User: An isoleucine juts from the beta strands that form this site on the target, a bacterial thiamine-binding protein domain-containing protein.

The target sequence: MTDQVIAEIQVAPSPPGTPDDPHAFVEAAIRVIQASGLRSEVGALGTTLEGDADTVWATLRAAHDAMIAAGAKAGISHVKIASVDRTMDSLTHKFR

The starting minibinder: SYERMQRRLDAAMATLRELRERVKGDEGLYHFANVYISLAQRYQDALDEARRKGDKYLAAEVEQKLGELKGDVKWFRGEVEAALS

A model of the two together, with the target as the first chain:
Amino acid sequence: MTDQVIAEIQVAPSPPGTPDDPHAFVEAAIRVIQASGLRSEVGALGTTLEGDADTVWATLRAAHDAMIAAGAKAGISHVKIASVDRTMDSLTHKFR
Amino acid sequence: SYERMQRRLDAAMATLRELRERVKGDEGLYHFANVYISLAQRYQDALDEARRKGDKYLAAEVEQKLGELKGDVKWFRGEVEAALS
């Protein structure tokens, strides 16, 4: 685990939840990210996460899988990922 | 501006609804159309909130997402046209 990455994921399940819990499938994906231990921030239209590349990729996979496992009929996840150089730390905070 | 973002959102939604109608007999494509329509509705809600609150940071985020949505809709139209050809 030698590389740091910054990622943004926007999960888009359809439906986003159930009538009784209208955001359940979206929230299932967000909870995976929040439970990962990675530095993360939940935004209005996506969630950022930062850390070790293997852990970030595993977390992204798990978040997508969580919305499907929770009950979404279909889903798309938009992922942006950037590799960063730790010796240029000032660049890592410019993106989310 | 909010008016420009609203026009872009309206155009994307109109295209998506047209495409959904064209694929209503294909369960997989119909579900994909609904994913994008649901996403566009989230952007509509965020645009409405940004306008109501004067939230320029949220408005900038919506504008960026609308640019991405345009590419998604273009891609999805291509998939629909290929499936129906």

How do they meet?

Advisor: Every structure and binding effect here is a prediction, and nothing is measured. The binder's second helix lays F32, V35 and Y36 against that isoleucine, target I76. Its third helix brings charged side chains to target E8, H78 and K80. Each variant builds on the best design so far and is compared with it.

User: What does L39T/A46K do?

Advisor: In the binder's second helix, L39 rests on target A12 and A46 on target L45. The pair is predicted to be damaging. No reliable bound structure emerges, so I can only infer that polar side chains suit these nonpolar spots poorly.

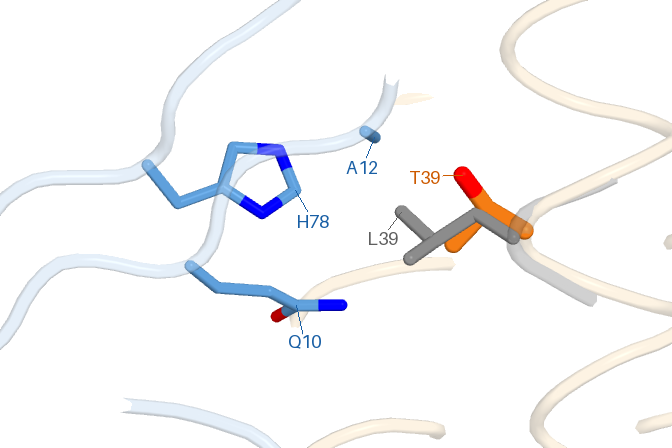
L39T is shown near target Q10, A12 and H78, with the old side chain gray, the new one orange and target residues blue. In every panel, a dashed line is a polar contact in that particular model; the text counts only contacts that most of the models share.

User: And K65H/E68W, in the third helix?

Advisor: Binder K65 forms a salt bridge with target E8 and touches L45, while binder E68 pairs with target K80. Predicted affinity is lower. The new contacts are uncertain, but giving up complementary charges is a plausible cause.

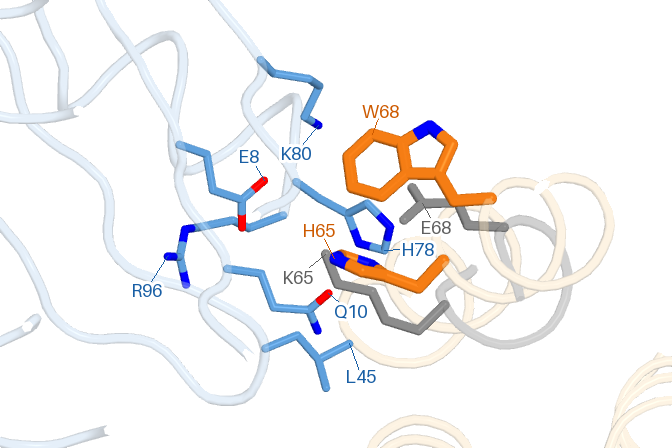
K65H/E68W is shown with target E8, L45 and K80.

User: What about F32Y/L58A?

Advisor: Binder F32 lies against target I76, and L58, in the binder's third helix, grazes target A44. The variant is predicted to diminish binding. Without a dependable model of the complex, neither the added hydroxyl nor the shortened side chain can be singled out.

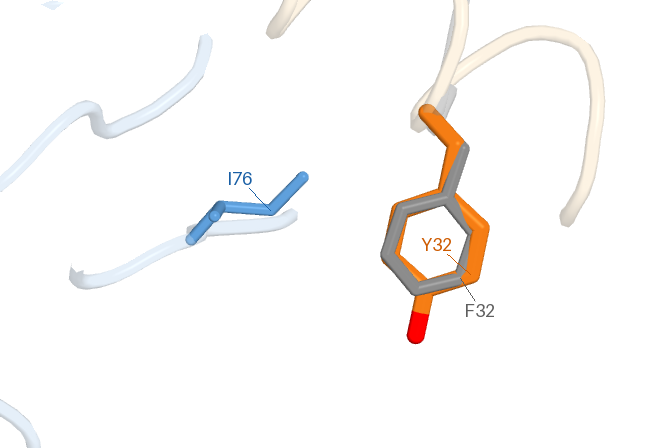
F32Y is shown beside target I76.

User: How does L39Y fare by itself?

Advisor: Replacing the leucine over target A12 is predicted to be damaging. The tyrosine cannot be placed with confidence, though its rigid ring may be too bulky here.

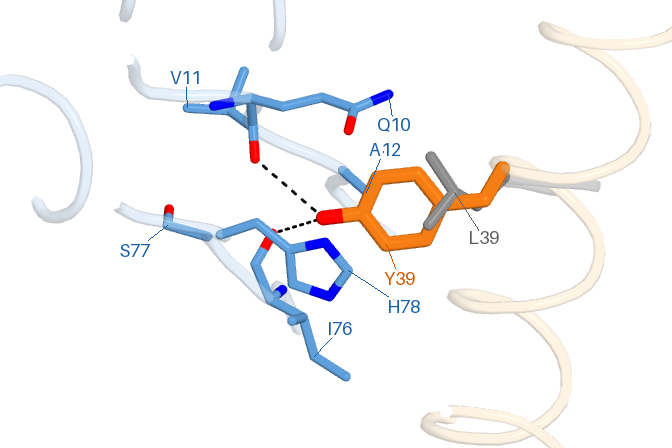
L39Y is shown among target Q10, A12, I76 and H78.

User: How about K65T/D72L?

Advisor: In the binder's third helix, K65 pairs with target E8, and D72 hydrogen-bonds to target H78. Predicted affinity is lower. The bound arrangement is unclear, but threonine lacks the charge and leucine the polar group that those interactions need, which may explain the drop.

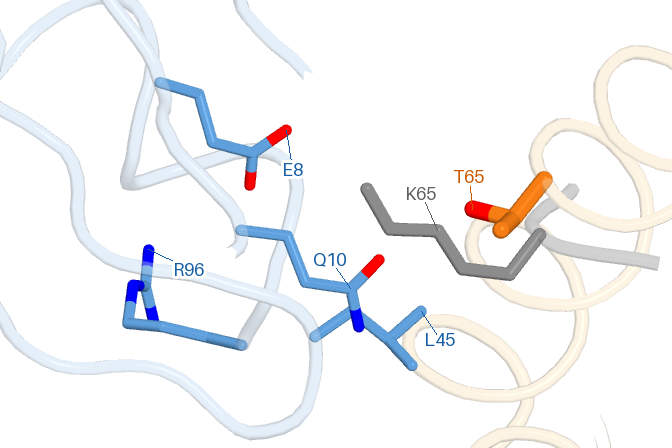
K65T is shown with target E8, Q10 and L45.

User: What happens with E61D?

Advisor: E61, in the binder's third helix, touches target L45 and hydrogen-bonds to its backbone, but sits near the like-charged target E8. The mutation is predicted to be tolerated, with about the same affinity. The shorter aspartate only brushes L45, and losing the hydrogen bond may offset escaping the repulsion. The starting design remains the best so far.

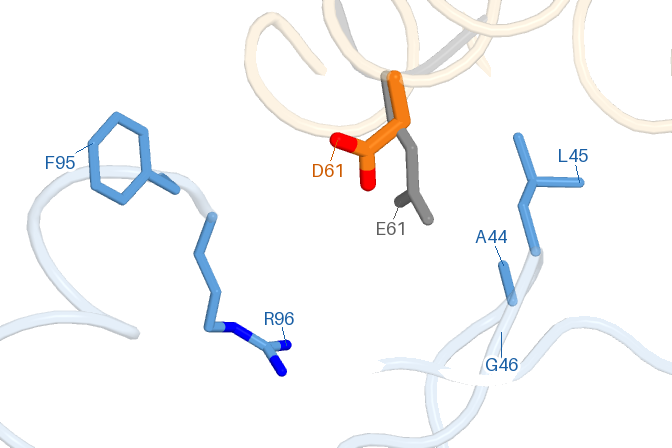
E61D is shown by target A44, L45 and G46.

User: And V35I/S38Y, in the second helix?

Advisor: Binder V35 sits among target A12, S14, A74 and I76, while binder S38 hardly reaches target P13 and P16. Predicted affinity is much higher, and this becomes the best design so far.

I35 adds target G75 to its contacts, and Y38 covers target A12 and P16. Binder H31 now meets target S14 and A74, hydrogen-bonding to the serine. Fuller nonpolar packing probably outweighs the hydrogen bonds lost by binder R42, E61 and D72, though neither mutation can take the credit alone.

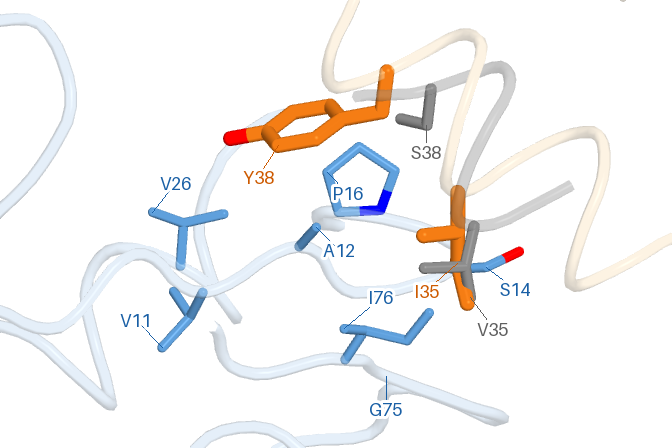
V35I/S38Y is shown among target A12, S14, P16, G75 and I76.

User: What does A46L/E68D do on that background?

Advisor: Binder A46 touches target L45, and binder E68 bridges to target K80. The pair is predicted to diminish binding. L46 additionally reaches target A44 and D68 keeps the salt bridge, but binder Y38 loses target A12 and binder L39 loses its contact with target Q10. The binder may be shifting away from a better fit.

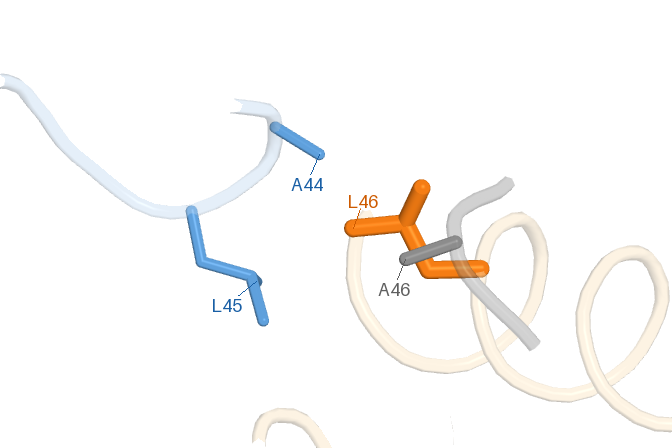
A46L is shown against target A44 and L45.

User: How about N34F/L39W?

Advisor: In the binder's second helix, N34 skims target S14, and L39 lies on target Q10 and A12. The variant is predicted to be severely damaging. F34 contacts target S14 and P16, and W39 extends to target I76 and H78, yet binder I35 loses target A74. The large rings may be disturbing the packing around them.

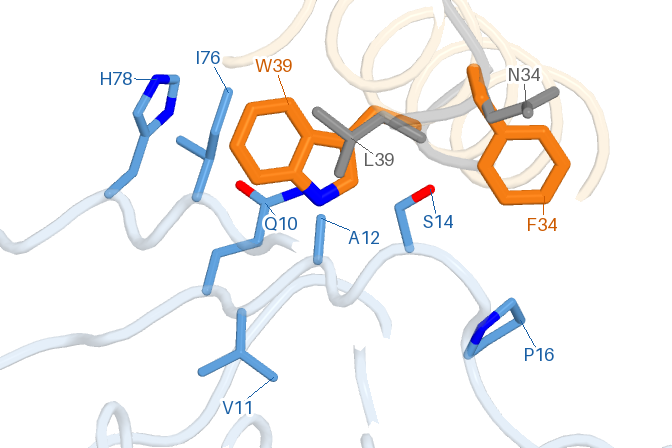
N34F/L39W is shown with target Q10, A12, S14, P16, I76 and H78.

User: What does Y38W do?

Advisor: Binder Y38 covers target A12 and P16. Tryptophan is predicted to boost binding and is carried forward. It keeps those contacts and adds target P13 and V26, while binder D72 regains its hydrogen bond to target H78. The broader ring probably suits this patch because prolines and valine offer nonpolar surfaces for it to bury.

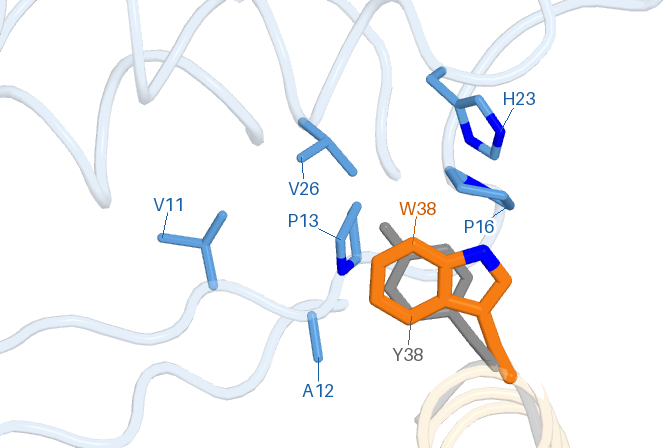
Y38W is shown among target A12, P13, P16 and V26.

User: And L39F?

Advisor: Binder L39 still rests on target Q10 and A12. With phenylalanine, predicted affinity is lower. The ring also reaches target I76 and H78, but binder W38 loses target P13, and the hydrogen bonds from binder Y43 to target Q10 and from binder D72 to target H78 disappear. Extra bulk here seems to come at its neighbours' expense.

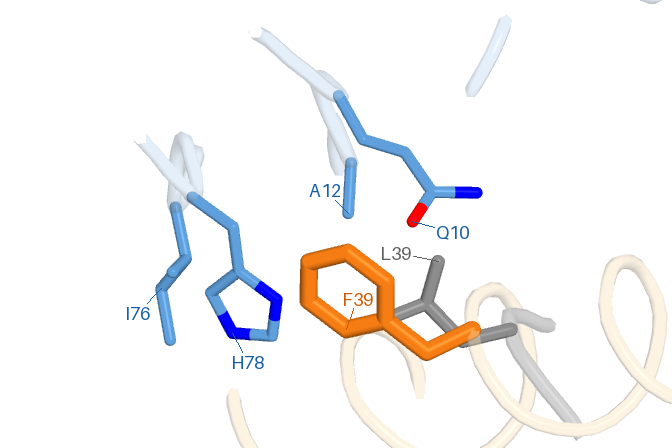
L39F is shown with target Q10, A12, I76 and H78.

User: What about H31R?

Advisor: H31, in the binder's second helix, hydrogen-bonds to target S14 and nestles against S14, K73 and A74. The mutation is predicted to be damaging. Arginine retains K73 and A74 but loses S14 altogether, suggesting that the histidine's value lies in engaging that serine.

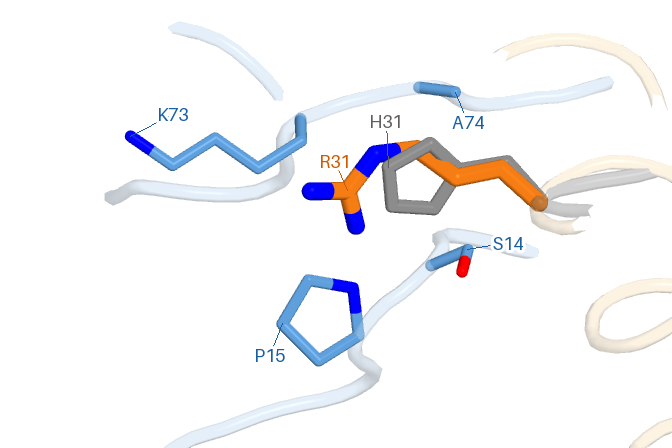
H31R is shown near target S14, K73 and A74.

User: How does H31F/F32M compare?

Advisor: This replaces the same histidine, along with the binder phenylalanine on target I76. Predicted affinity is far lower than for the best design so far. M32 still touches I76, and F31 keeps target K73 and A74, but its ring cannot make the hydrogen bond to S14. That loss probably contributes, although the flexible methionine may add its own cost.

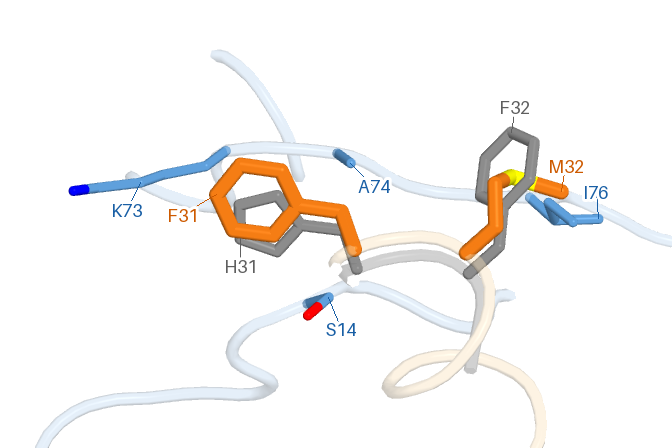
H31F/F32M is shown with target S14, K73, A74 and I76.

User: What happens with L39G/Q64M?

Advisor: Binder L39 contacts target Q10 and A12, while Q64, in the binder's third helix, only just reaches target K80. The pair is predicted to diminish binding sharply. No trustworthy bound arrangement is available, but glycine removes the packing side chain and tends to destabilize helices. A contribution from M64 cannot be excluded.

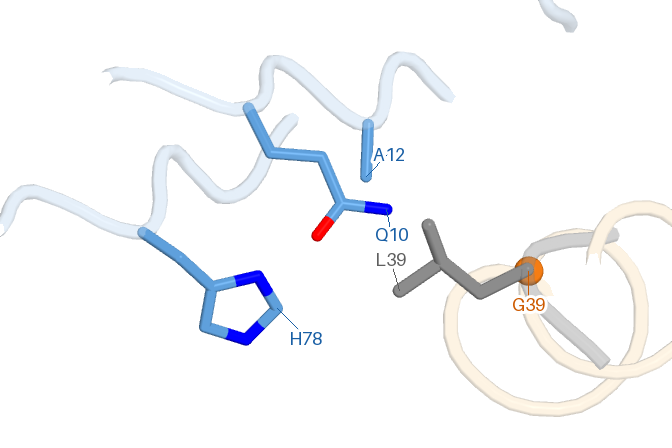
L39G is shown by target Q10, A12 and H78.

User: And F32I/D72Y?

Advisor: Binder F32 leans on target I76, and D72, in the binder's third helix, hydrogen-bonds to target H78. The variant is predicted to be advantageous and becomes the best design so far. I32 stays on I76, Y72 lies against H78, and binder Y36 now both touches and hydrogen-bonds to H78. Enclosing that histidine with tyrosines may explain the gain, although the effects of the two mutations cannot be separated here.

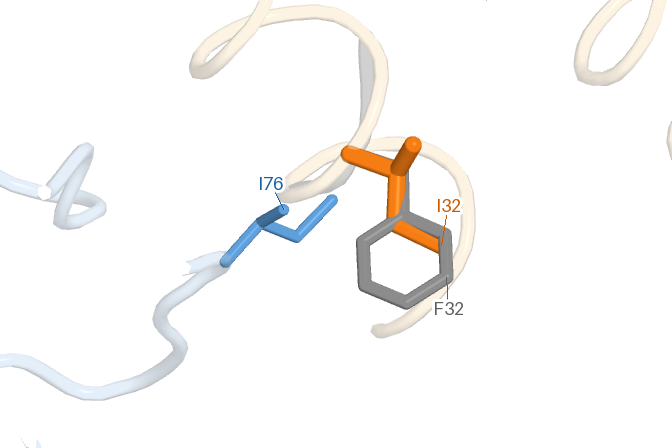
F32I is shown beside target I76.

User: What does K65H/Y72D do?

Advisor: Binder K65 pairs with target E8, touches L45 and lies near the like-charged K80, while binder Y72 covers target H78. Predicted affinity is lower, so neither mutation is kept. H65 holds on to L45 but loses the salt bridge. D72 hydrogen-bonds to H78, while binder Y36 loses its hold on that histidine. Either loss could account for the decline.

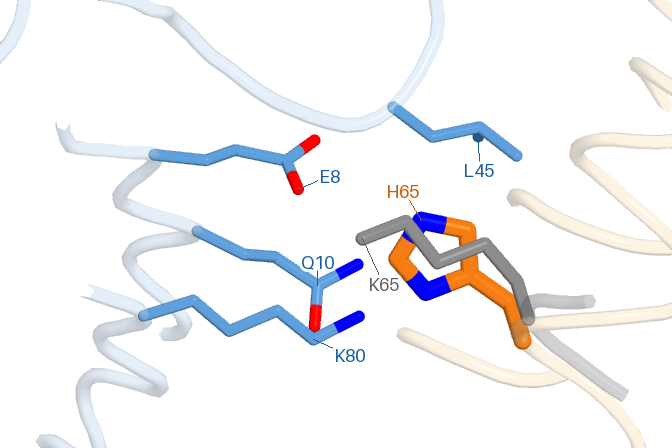
K65H is shown with target E8, Q10, L45 and K80.

User: Which design is best overall?

Advisor: It carries F32I/V35I/S38W/D72Y relative to the start. Its predicted affinity is much higher, and its interface is modelled with confidence.

Its sequence: SYERMQRRLDAAMATLRELRERVKGDEGLYHIANIYIWLAQRYQDALDEARRKGDKYLAAEVEQKLGELKGYVKWFRGEVEAALS

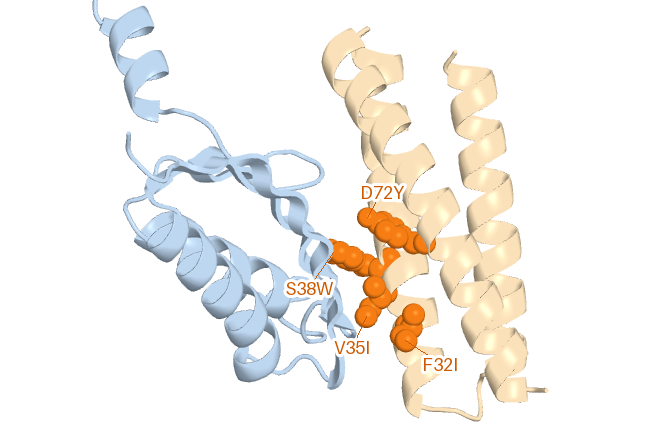
The whole final complex is shown with the target pale blue, the binder pale orange and the side chains that differ from the start as orange spheres.

User: So what does this target want from a binder?

Advisor: The predictions favor a closely fitted nonpolar face on the binder's second helix. Isoleucines at 32 and 35 meet target I76, with I35 also reaching A12 and its surroundings. A broad aromatic ring at 38, preferably tryptophan, covers target P13, P16 and V26. Position 39 favors a leucine resting on target Q10 and A12.

Around that core, they favor histidine at binder position 31 for target S14, and tyrosines at 36 and 72 for target H78. The best design also keeps binder Y43 hydrogen-bonded to target Q10, a small alanine at 46 against target L45, and binder K65 and E68 paired with target E8 and K80. Support for these is less direct, since Y43 is never varied and the others change only in double mutants.

The predictions disfavor aromatic rings at 39, even where they add contacts, and side chains at 31 that abandon the serine. Shrinking position 39 or giving up the salt bridges also looks unfavorable, though that evidence comes from paired mutations.